# Nanobody mutations at the surface of a sulfur carrier protein

The target is the sulfur carrier subunit of molybdopterin synthase from Alphaproteobacteria, a small protein that supplies sulfur for molybdenum cofactor biosynthesis.

Target sequence: MRIRYFARIREQVGIAQEDVALPQNLSTIGDFVDWLEARGDNFARALADRNAVRVAVDQLHREHDEALDPKALEIALFPPMTGG

The binder is a 126-residue nanobody, starting from: QVQLQESGGGLVQAGGSLRLSCAASGNISSLYLMGWYRQAPGKERELVASILVFGYAEYADSVKGRFTISRDNAKNTVYLQMNSLKPEDTAVYYCAATENDDIDDKISDEDVYDYWGQGTQVTVSS

Structure prediction before any mutation:
Amino acid sequence: MRIRYFARIREQVGIAQEDVALPQNLSTIGDFVDWLEARGDNFARALADRNAVRVAVDQLHREHDEALDPKALEIALFPPMTGG
Amino acid sequence: QVQLQESGGGLVQAGGSLRLSCAASGNISSLYLMGWYRQAPGKERELVASILVFGYAEYADSVKGRFTISRDNAKNTVYLQMNSLKPEDTAVYYCAATENDDIDDKISDEDVYDYWGQGTQVTVSS
Repeated sequence: MRIRYFARIREQVGIAQEDVALPQNLSTIGDFVDWLEARGDNFARALADRNAVRVAVDQLHREHDEALDPKALEIALFPPMTGG
Repeated sequence: QVQLQESGGGLVQAGGSLRLSCAASGNISSLYLMGWYRQAPGKERELVASILVFGYAEYADSVKGRFTISRDNAKNTVYLQMNSLKPEDTAVYYCAATENDDIDDKISDEDVYDYWGQGTQVTVSS
């Protein structure tokens, strides 16, 4: 499964994309973001404000409380389009 | 290297509907952001709506609830469904797009868009 990072999130994480194997215990989009945040200091800084992190699964924006599709091929993280 | 072509404009009575389309062509990698702007005579051009490749959309307050932006990524095409049209919606409507995926928090800033269409006239009569 591929993770892609956009804009400010890409800058703070330090890479544009990576291929990963997800833990089997991730139920929601929020659980996935929690898992990413725990990977290191750059991830923790990039993902600290959940209101500033948007997630897309297979090019479709999803809310953090939605279920994570276990067959997802790509997950993208991007900031909101407005400052608020 | 990317060309945008609007269609679907015209004359409509107040309360009516129109659907605008904008097709992108040329040497396209990925259009990260597409949007619609409008310019009425004697006024500055203003954002109407914008949409990310991920389907995340923003709207001007003046059109919320009446207009819907959507896109078909396979066709590199963006749409604007305009319902409950008012005479104050009369303007030239411009399609805009960028491939730059390093932008954030600036969707109302015209400078983020690299490509612009020629515009299509929408006229709403009372």

The target's site comprises a hydrophobic strand surface (Phe6, Ala56, Ala76, Phe78), the loop residue Ala7, the helical Arg10, a loop from Gln59 to His61, and the tail from Pro79 to Gly84. Numbering is sequential along each chain and follows no antibody scheme.

All structures and outcomes here are computed predictions, not assay measurements. Each trial mutates the template, meaning the best design so far, and is compared with it. Mutations are always in the binder.

## Around the target's Phe6 and Phe78

Trial 1, Tyr32Leu + Ile107Leu, gives a poorer predicted binder. In the template, Tyr32 of CDR1 rests on the target's Phe6, and Ile107 of CDR3 lies against the target's Met81 and Thr82. The variant cannot be placed reliably, so its contacts are unknown, and neither mutation can be blamed alone.

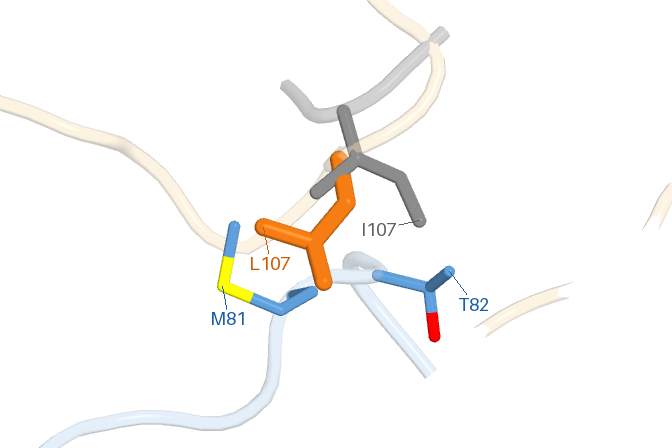
Ile107Leu, overlaid on the template's pose, with the old side chain in gray, the new one in orange and target residues Met81 and Thr82 in blue. Throughout, dashed lines are the polar contacts of just the one model drawn; the text follows the consensus of the predictions, so the two can differ.

Trial 2, Phe54Asp, is predicted to weaken binding greatly. Phe54 of CDR2 covers the target's Phe6, Ala56, Ala76 and Phe78, and its backbone hydrogen-bonds to that of target His61. No dependable pose emerges with aspartate, probably because a small, charged group is costly to bury on this nonpolar patch.

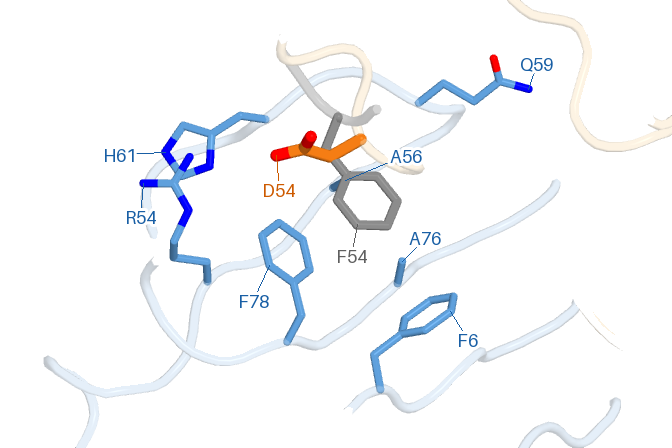
Phe54Asp among target residues Phe6, Ala56, His61, Ala76 and Phe78.

In trial 3, Tyr56Val, predicted affinity increases, and the variant becomes the template. Valine at this CDR2 position touches the same target residues as tyrosine: His61, Phe78 and Met81. The contacts do not explain the gain, though a compact hydrophobic side chain may fit among them more easily.

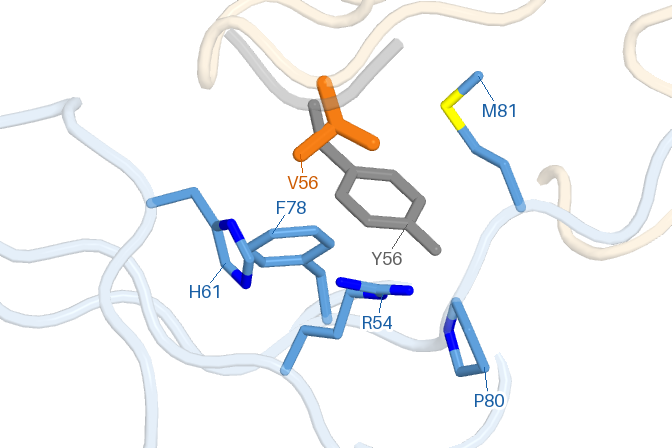
Tyr56Val beside target residues His61, Phe78 and Met81.

## CDR3 and its neighbors, from the target's Arg10 to its tail

Trial 4, Asp101Leu, is predicted to be strongly deleterious. Asp101 of CDR3 forms a salt bridge with the target's Arg10, leans on its Phe6 and shares a backbone hydrogen bond with its Ala7. The leucine variant has no reliable placement, plausibly because it puts hydrocarbon where the arginine had a charged partner.

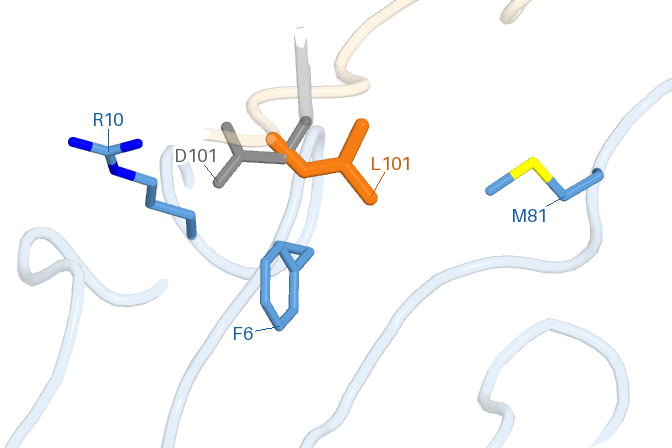
Asp101Leu with target residues Phe6, Arg10 and Met81.

With Asp104Trp in trial 5, predicted affinity decreases. Asp104 of CDR3 touches the target's Pro79, whereas tryptophan also spreads over its Phe6, Ala7 and Phe78 and hydrogen-bonds to the Pro79 backbone. The binder's Tyr32 gains a hydrogen bond to target Arg4, and its Asp102 is no longer near the like charge of target Glu11. These changes look favorable and leave the result unexplained.

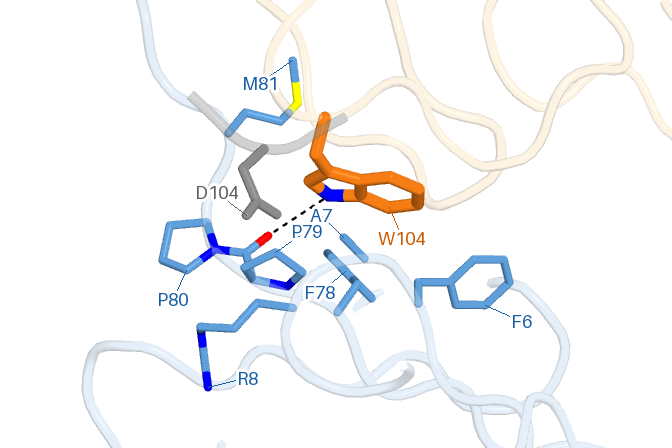
Asp104Trp near target residues Phe6, Ala7, Phe78 and Pro79.

Trial 6, Ser50Val + Ser108Lys, is predicted to strengthen binding, and both mutations join the template. Ser50 of CDR2 only grazes the target's Met81, as Ser108 of CDR3 does its Gly83 and Gly84, and neither replacement holds a lasting contact. Elsewhere, the binder's Asp101 gains a hydrogen bond to the backbone of target Ala7, while its Asp102 loses a salt bridge with target Arg10. The benefit may be indirect, through loop positioning, and cannot be assigned to either mutation.

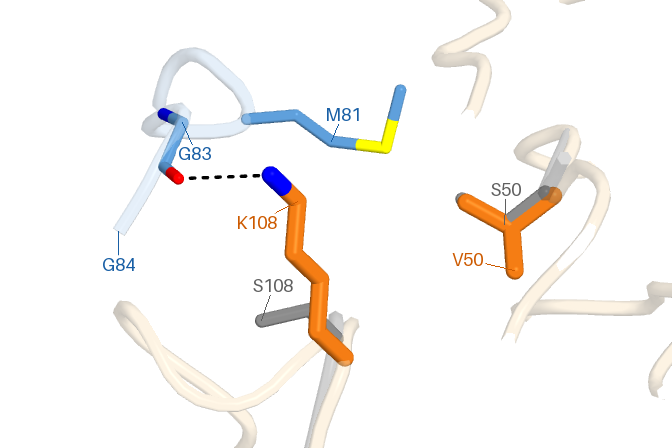
Ser50Val + Ser108Lys with target residues Met81, Gly83 and Gly84.

Trial 7, Tyr32Val, yields a far poorer predicted binder. The ring that meets the target's Phe6 is gone, and the complex has no convincing arrangement. Valine may be too short to stand in for it.

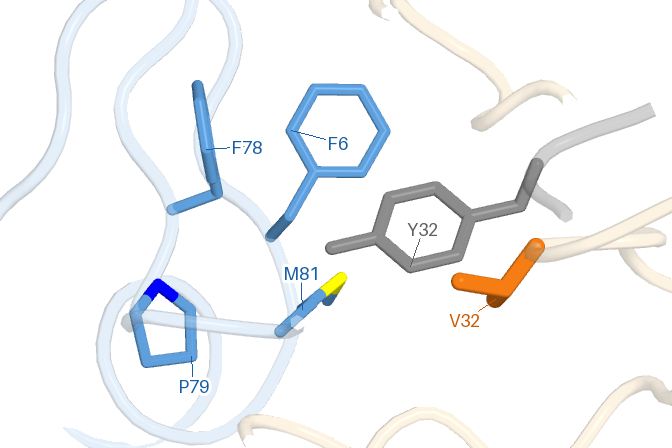
Tyr32Val with target residues Phe6, Phe78, Pro79 and Met81.

Trial 8, Asp105His, is predicted to be beneficial and is carried forward. Asp105 of CDR3 merely brushes the target's Thr82 and Gly84. Histidine settles against target Thr82 and Gly83, hydrogen-bonds to the Gly83 backbone, and pairs its own backbone with that of target Met81. A glycine-rich tail offers mostly backbone groups, and engaging them appears to outweigh a lost contact between the binder's Val56 and target Met81.

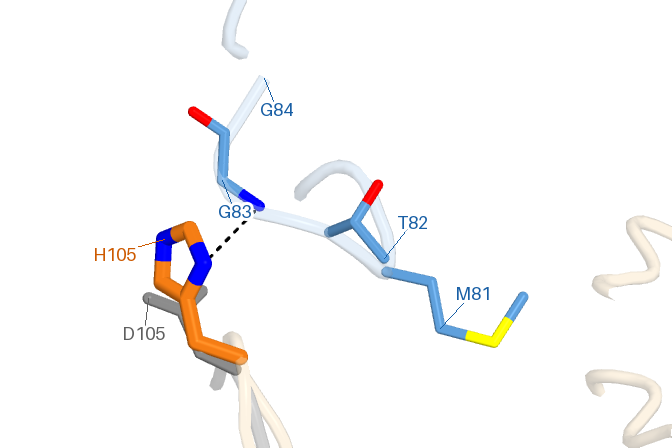
Asp105His alongside target residues Met81, Thr82, Gly83 and Gly84.

## The strand surface and its rim

In trial 9, Tyr32Phe, predicted affinity decreases sharply. The ring still meets the target's Phe6, but the binder shifts. Its Asp101 loses both packing and a hydrogen bond with target Ala7, while its Asp102 regains the salt bridge to target Arg10. Since only a hydroxyl is removed, that group may help set the binding orientation, although it has no evident partner on the target in the template.

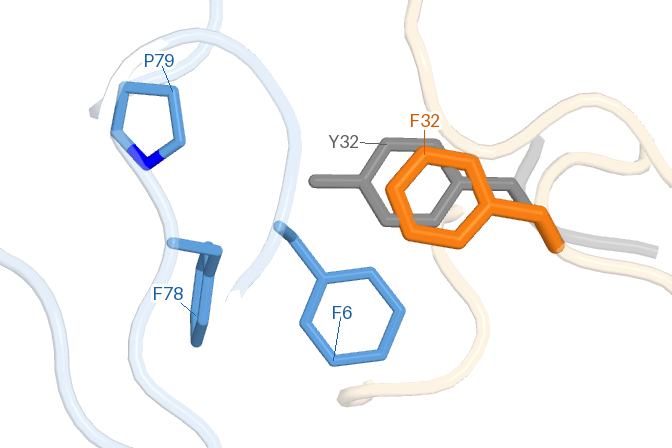
Tyr32Phe with target residues Phe6, Phe78 and Pro79.

Trial 10, Phe54Arg, is predicted to be highly deleterious. In the current template, Phe54 reaches the target's Gln59 as well as the hydrophobic strand patch. Arginine leaves the pose unresolved, as aspartate does, which suggests that the patch accepts neither charge.

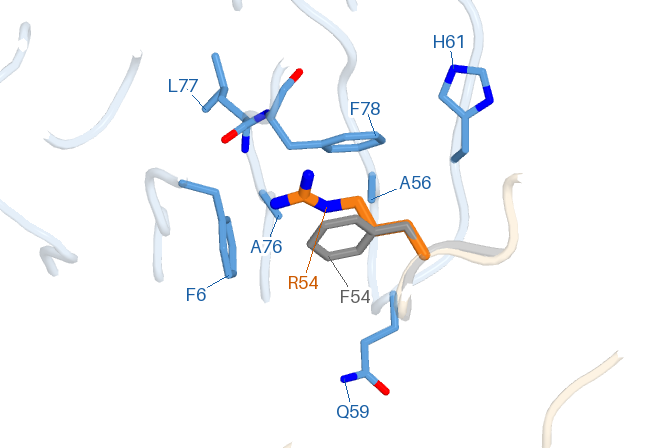
Phe54Arg, overlaid on the template's pose, with target residues Phe6, Ala56, Gln59, Ala76 and Phe78.

Trial 11, Phe54Tyr, gives a much poorer predicted binder. Tyrosine retains the ring that covers the target's Ala56, Ala76 and neighboring phenylalanines, yet no trustworthy pose results. The added hydroxyl may lack room or a hydrogen-bond partner there.

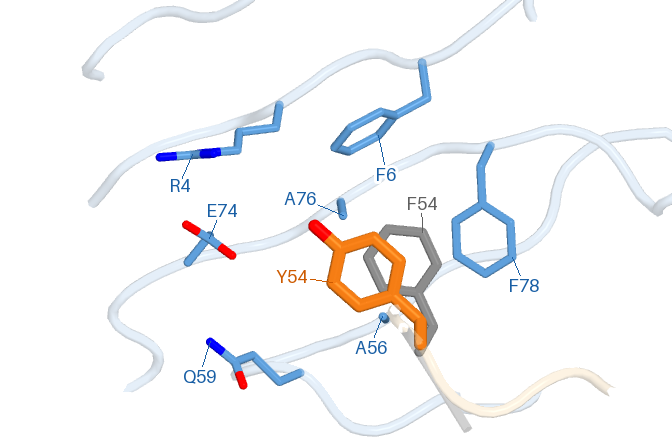
Phe54Tyr among target residues Phe6, Ala56, Gln59, Glu74, Ala76 and Phe78.

Trial 12 repeats Asp101Leu on the current template, and predicted affinity again decreases steeply. Here the aspartate touches the target's Phe6 and Ala7, hydrogen-bonds to the Ala7 backbone and pairs with target Arg10. A leucine side chain can make neither polar interaction, and the variant's placement is again uncertain. The mutations adopted since trial 4 apparently do not make this carboxylate dispensable.

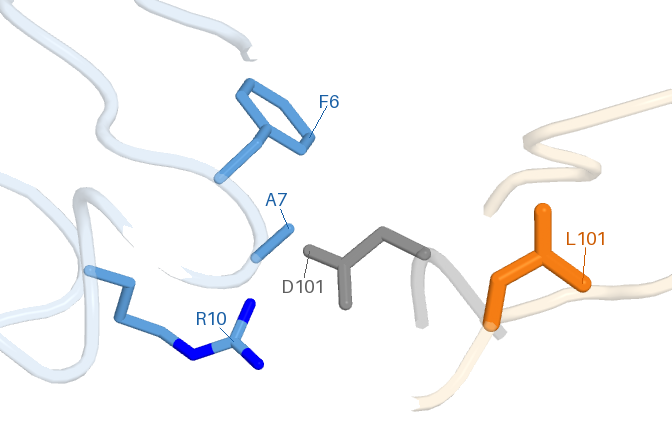
Asp101Leu, overlaid on the template's pose, with target residues Phe6, Ala7 and Arg10.

Trial 13, Tyr32Ile + Phe54Tyr, is predicted to weaken binding severely. Both original rings contact the target's Phe6, and the double mutant cannot be positioned with confidence. Phe54Tyr is already very damaging alone, so the trial says little about isoleucine at position 32.

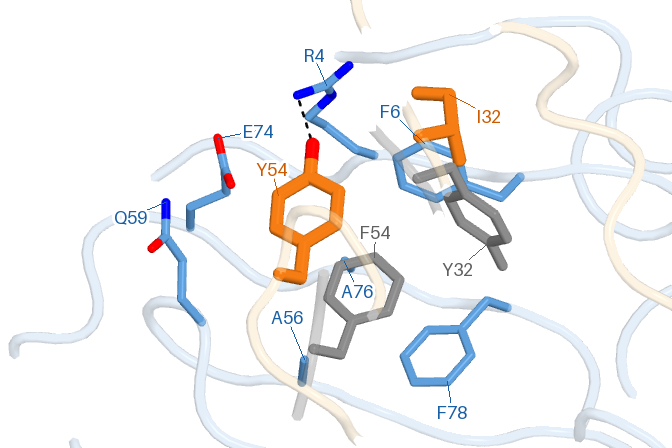
Tyr32Ile + Phe54Tyr with target residues Arg4, Phe6, Ala56, Ala76 and Phe78.

Trial 14, Asp101Arg + Ile107Leu, produces a far poorer predicted binder. Arg101 still touches the target's Phe6 and makes a backbone hydrogen bond with its Ala7, but the salt bridge gives way to a positive charge near target Arg4 and Arg10. Leu107 extends from target Met81 to Thr82 and Gly83, adding a backbone hydrogen bond with Thr82. The binder's Asp102 picks up target Arg10 and its His105 bonds to the backbone of target Pro79, while its Phe54 loses target Gln59. Charge repulsion plausibly outweighs the added contacts, though neither mutation is tested alone.

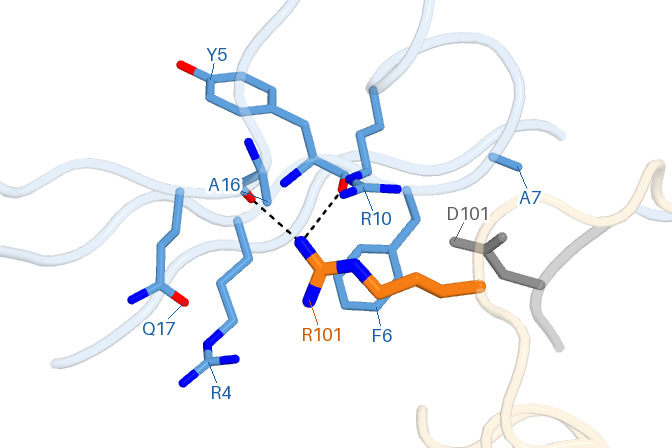
Asp101Arg near target residues Arg4, Phe6, Ala7 and Arg10.

## CDR1 and CDR2 over the target's Phe6, Phe78 and Met81

Trial 15, Phe54Ile, is predicted to be strongly deleterious. Phenylalanine's broad contact with the strand patch gives way to an undetermined pose. Hydrophobicity alone therefore seems insufficient, and a flat ring may be needed to lie over the target's Ala56 and Ala76.

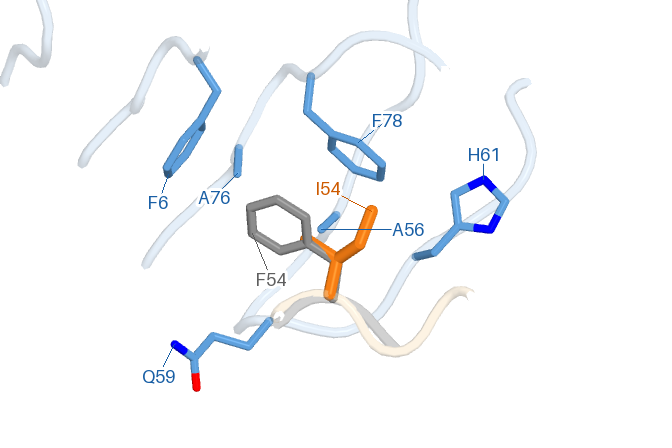
Phe54Ile, overlaid on the template's pose, with target residues Phe6, Ala56, Ala76 and Phe78.

In trial 16, Val50Ile, predicted affinity decreases greatly. Valine hardly reaches the target's Met81, whereas isoleucine presses against it. The binder's Val56 and Asp104 gain contacts with target Met81 and Pro79 respectively, but its Asp101 stops packing against target Ala7. The extra carbon may displace neighboring loops, though the contacts do not account for so large a loss.

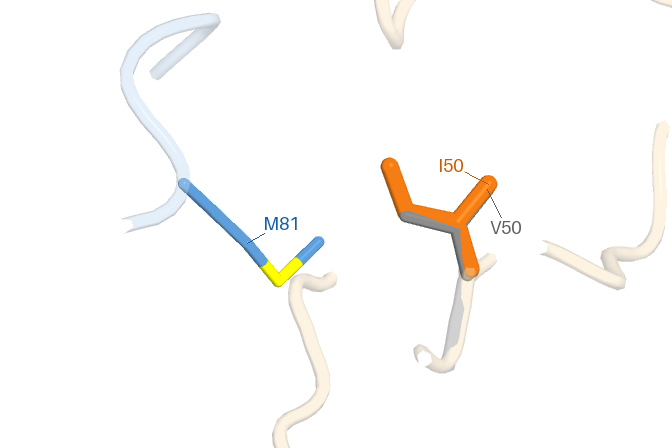
Val50Ile beside target residue Met81.

Trial 17, Tyr32Gly, is predicted to weaken binding drastically. Glycine removes the side chain that rests on the target's Phe6 and may also loosen CDR1. No credible pose remains.

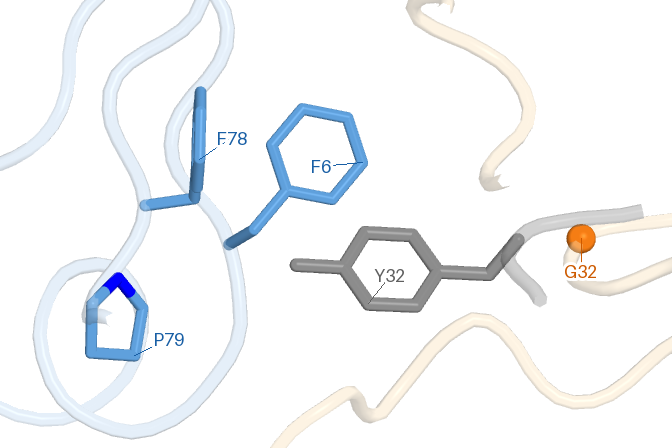
Tyr32Gly with target residues Phe6, Phe78 and Pro79.

Trial 18, Leu52Phe, gives a much poorer predicted binder. Leu52 of CDR2 spans the target's Phe78 and Met81, while phenylalanine keeps only Met81. The binder's Phe54 loses target Ala56 and Gln59 and its backbone hydrogen bond with target His61. The binder's Val53 now touches target Phe6, and its Asp102 approaches the like charge of target Glu11. The bulkier ring seems to lever CDR2 out of its seat.

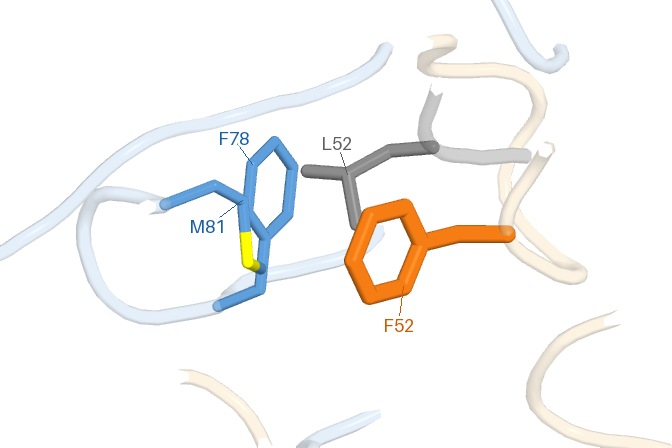
Leu52Phe with target residues Phe78 and Met81.

## The whole interface

The best design is the template from trial 8, carrying Ser50Val + Tyr56Val + Asp105His + Ser108Lys. It is a far better predicted binder than the starting nanobody, and its interface is modelled with confidence. Beyond the positions tested, the binder's Glu58 touches target Met81, and its framework residue Asn73 hydrogen-bonds to target Gln59.

Final sequence: QVQLQESGGGLVQAGGSLRLSCAASGNISSLYLMGWYRQAPGKERELVAVILVFGVAEYADSVKGRFTISRDNAKNTVYLQMNSLKPEDTAVYYCAATENDDIDHKIKDEDVYDYWGQGTQVTVSS

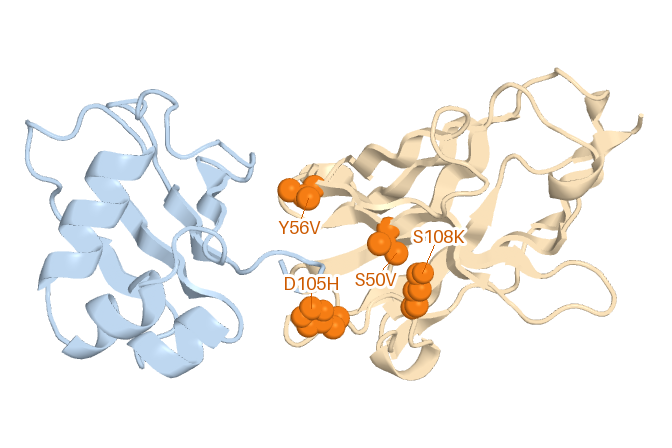
The final complex, with the target in pale blue, the binder in pale orange and side chains that differ from the start as orange spheres.

The predictions favor a closely fitted hydrophobic center on the binder: Phe54 over the strand patch, Leu52 across target Phe78 and Met81, a compact Val56 beside target His61, and Tyr32, hydroxyl included, against target Phe6. At the edges they favor polar partners, with Asp101 facing target Arg10 and the Ala7 backbone, and His105 bonding to the backbone of the tail. Val50 and Lys108 are supported as a pair.

They disfavor charge, a hydroxyl or a branched aliphatic side chain at binder position 54, every tested replacement of Tyr32, loss of the negative charge at 101, and more bulk than the final design has at 50, 52 or 104. Extra contacts alone are a poor guide against this target, since several variants gain them while predicted affinity decreases.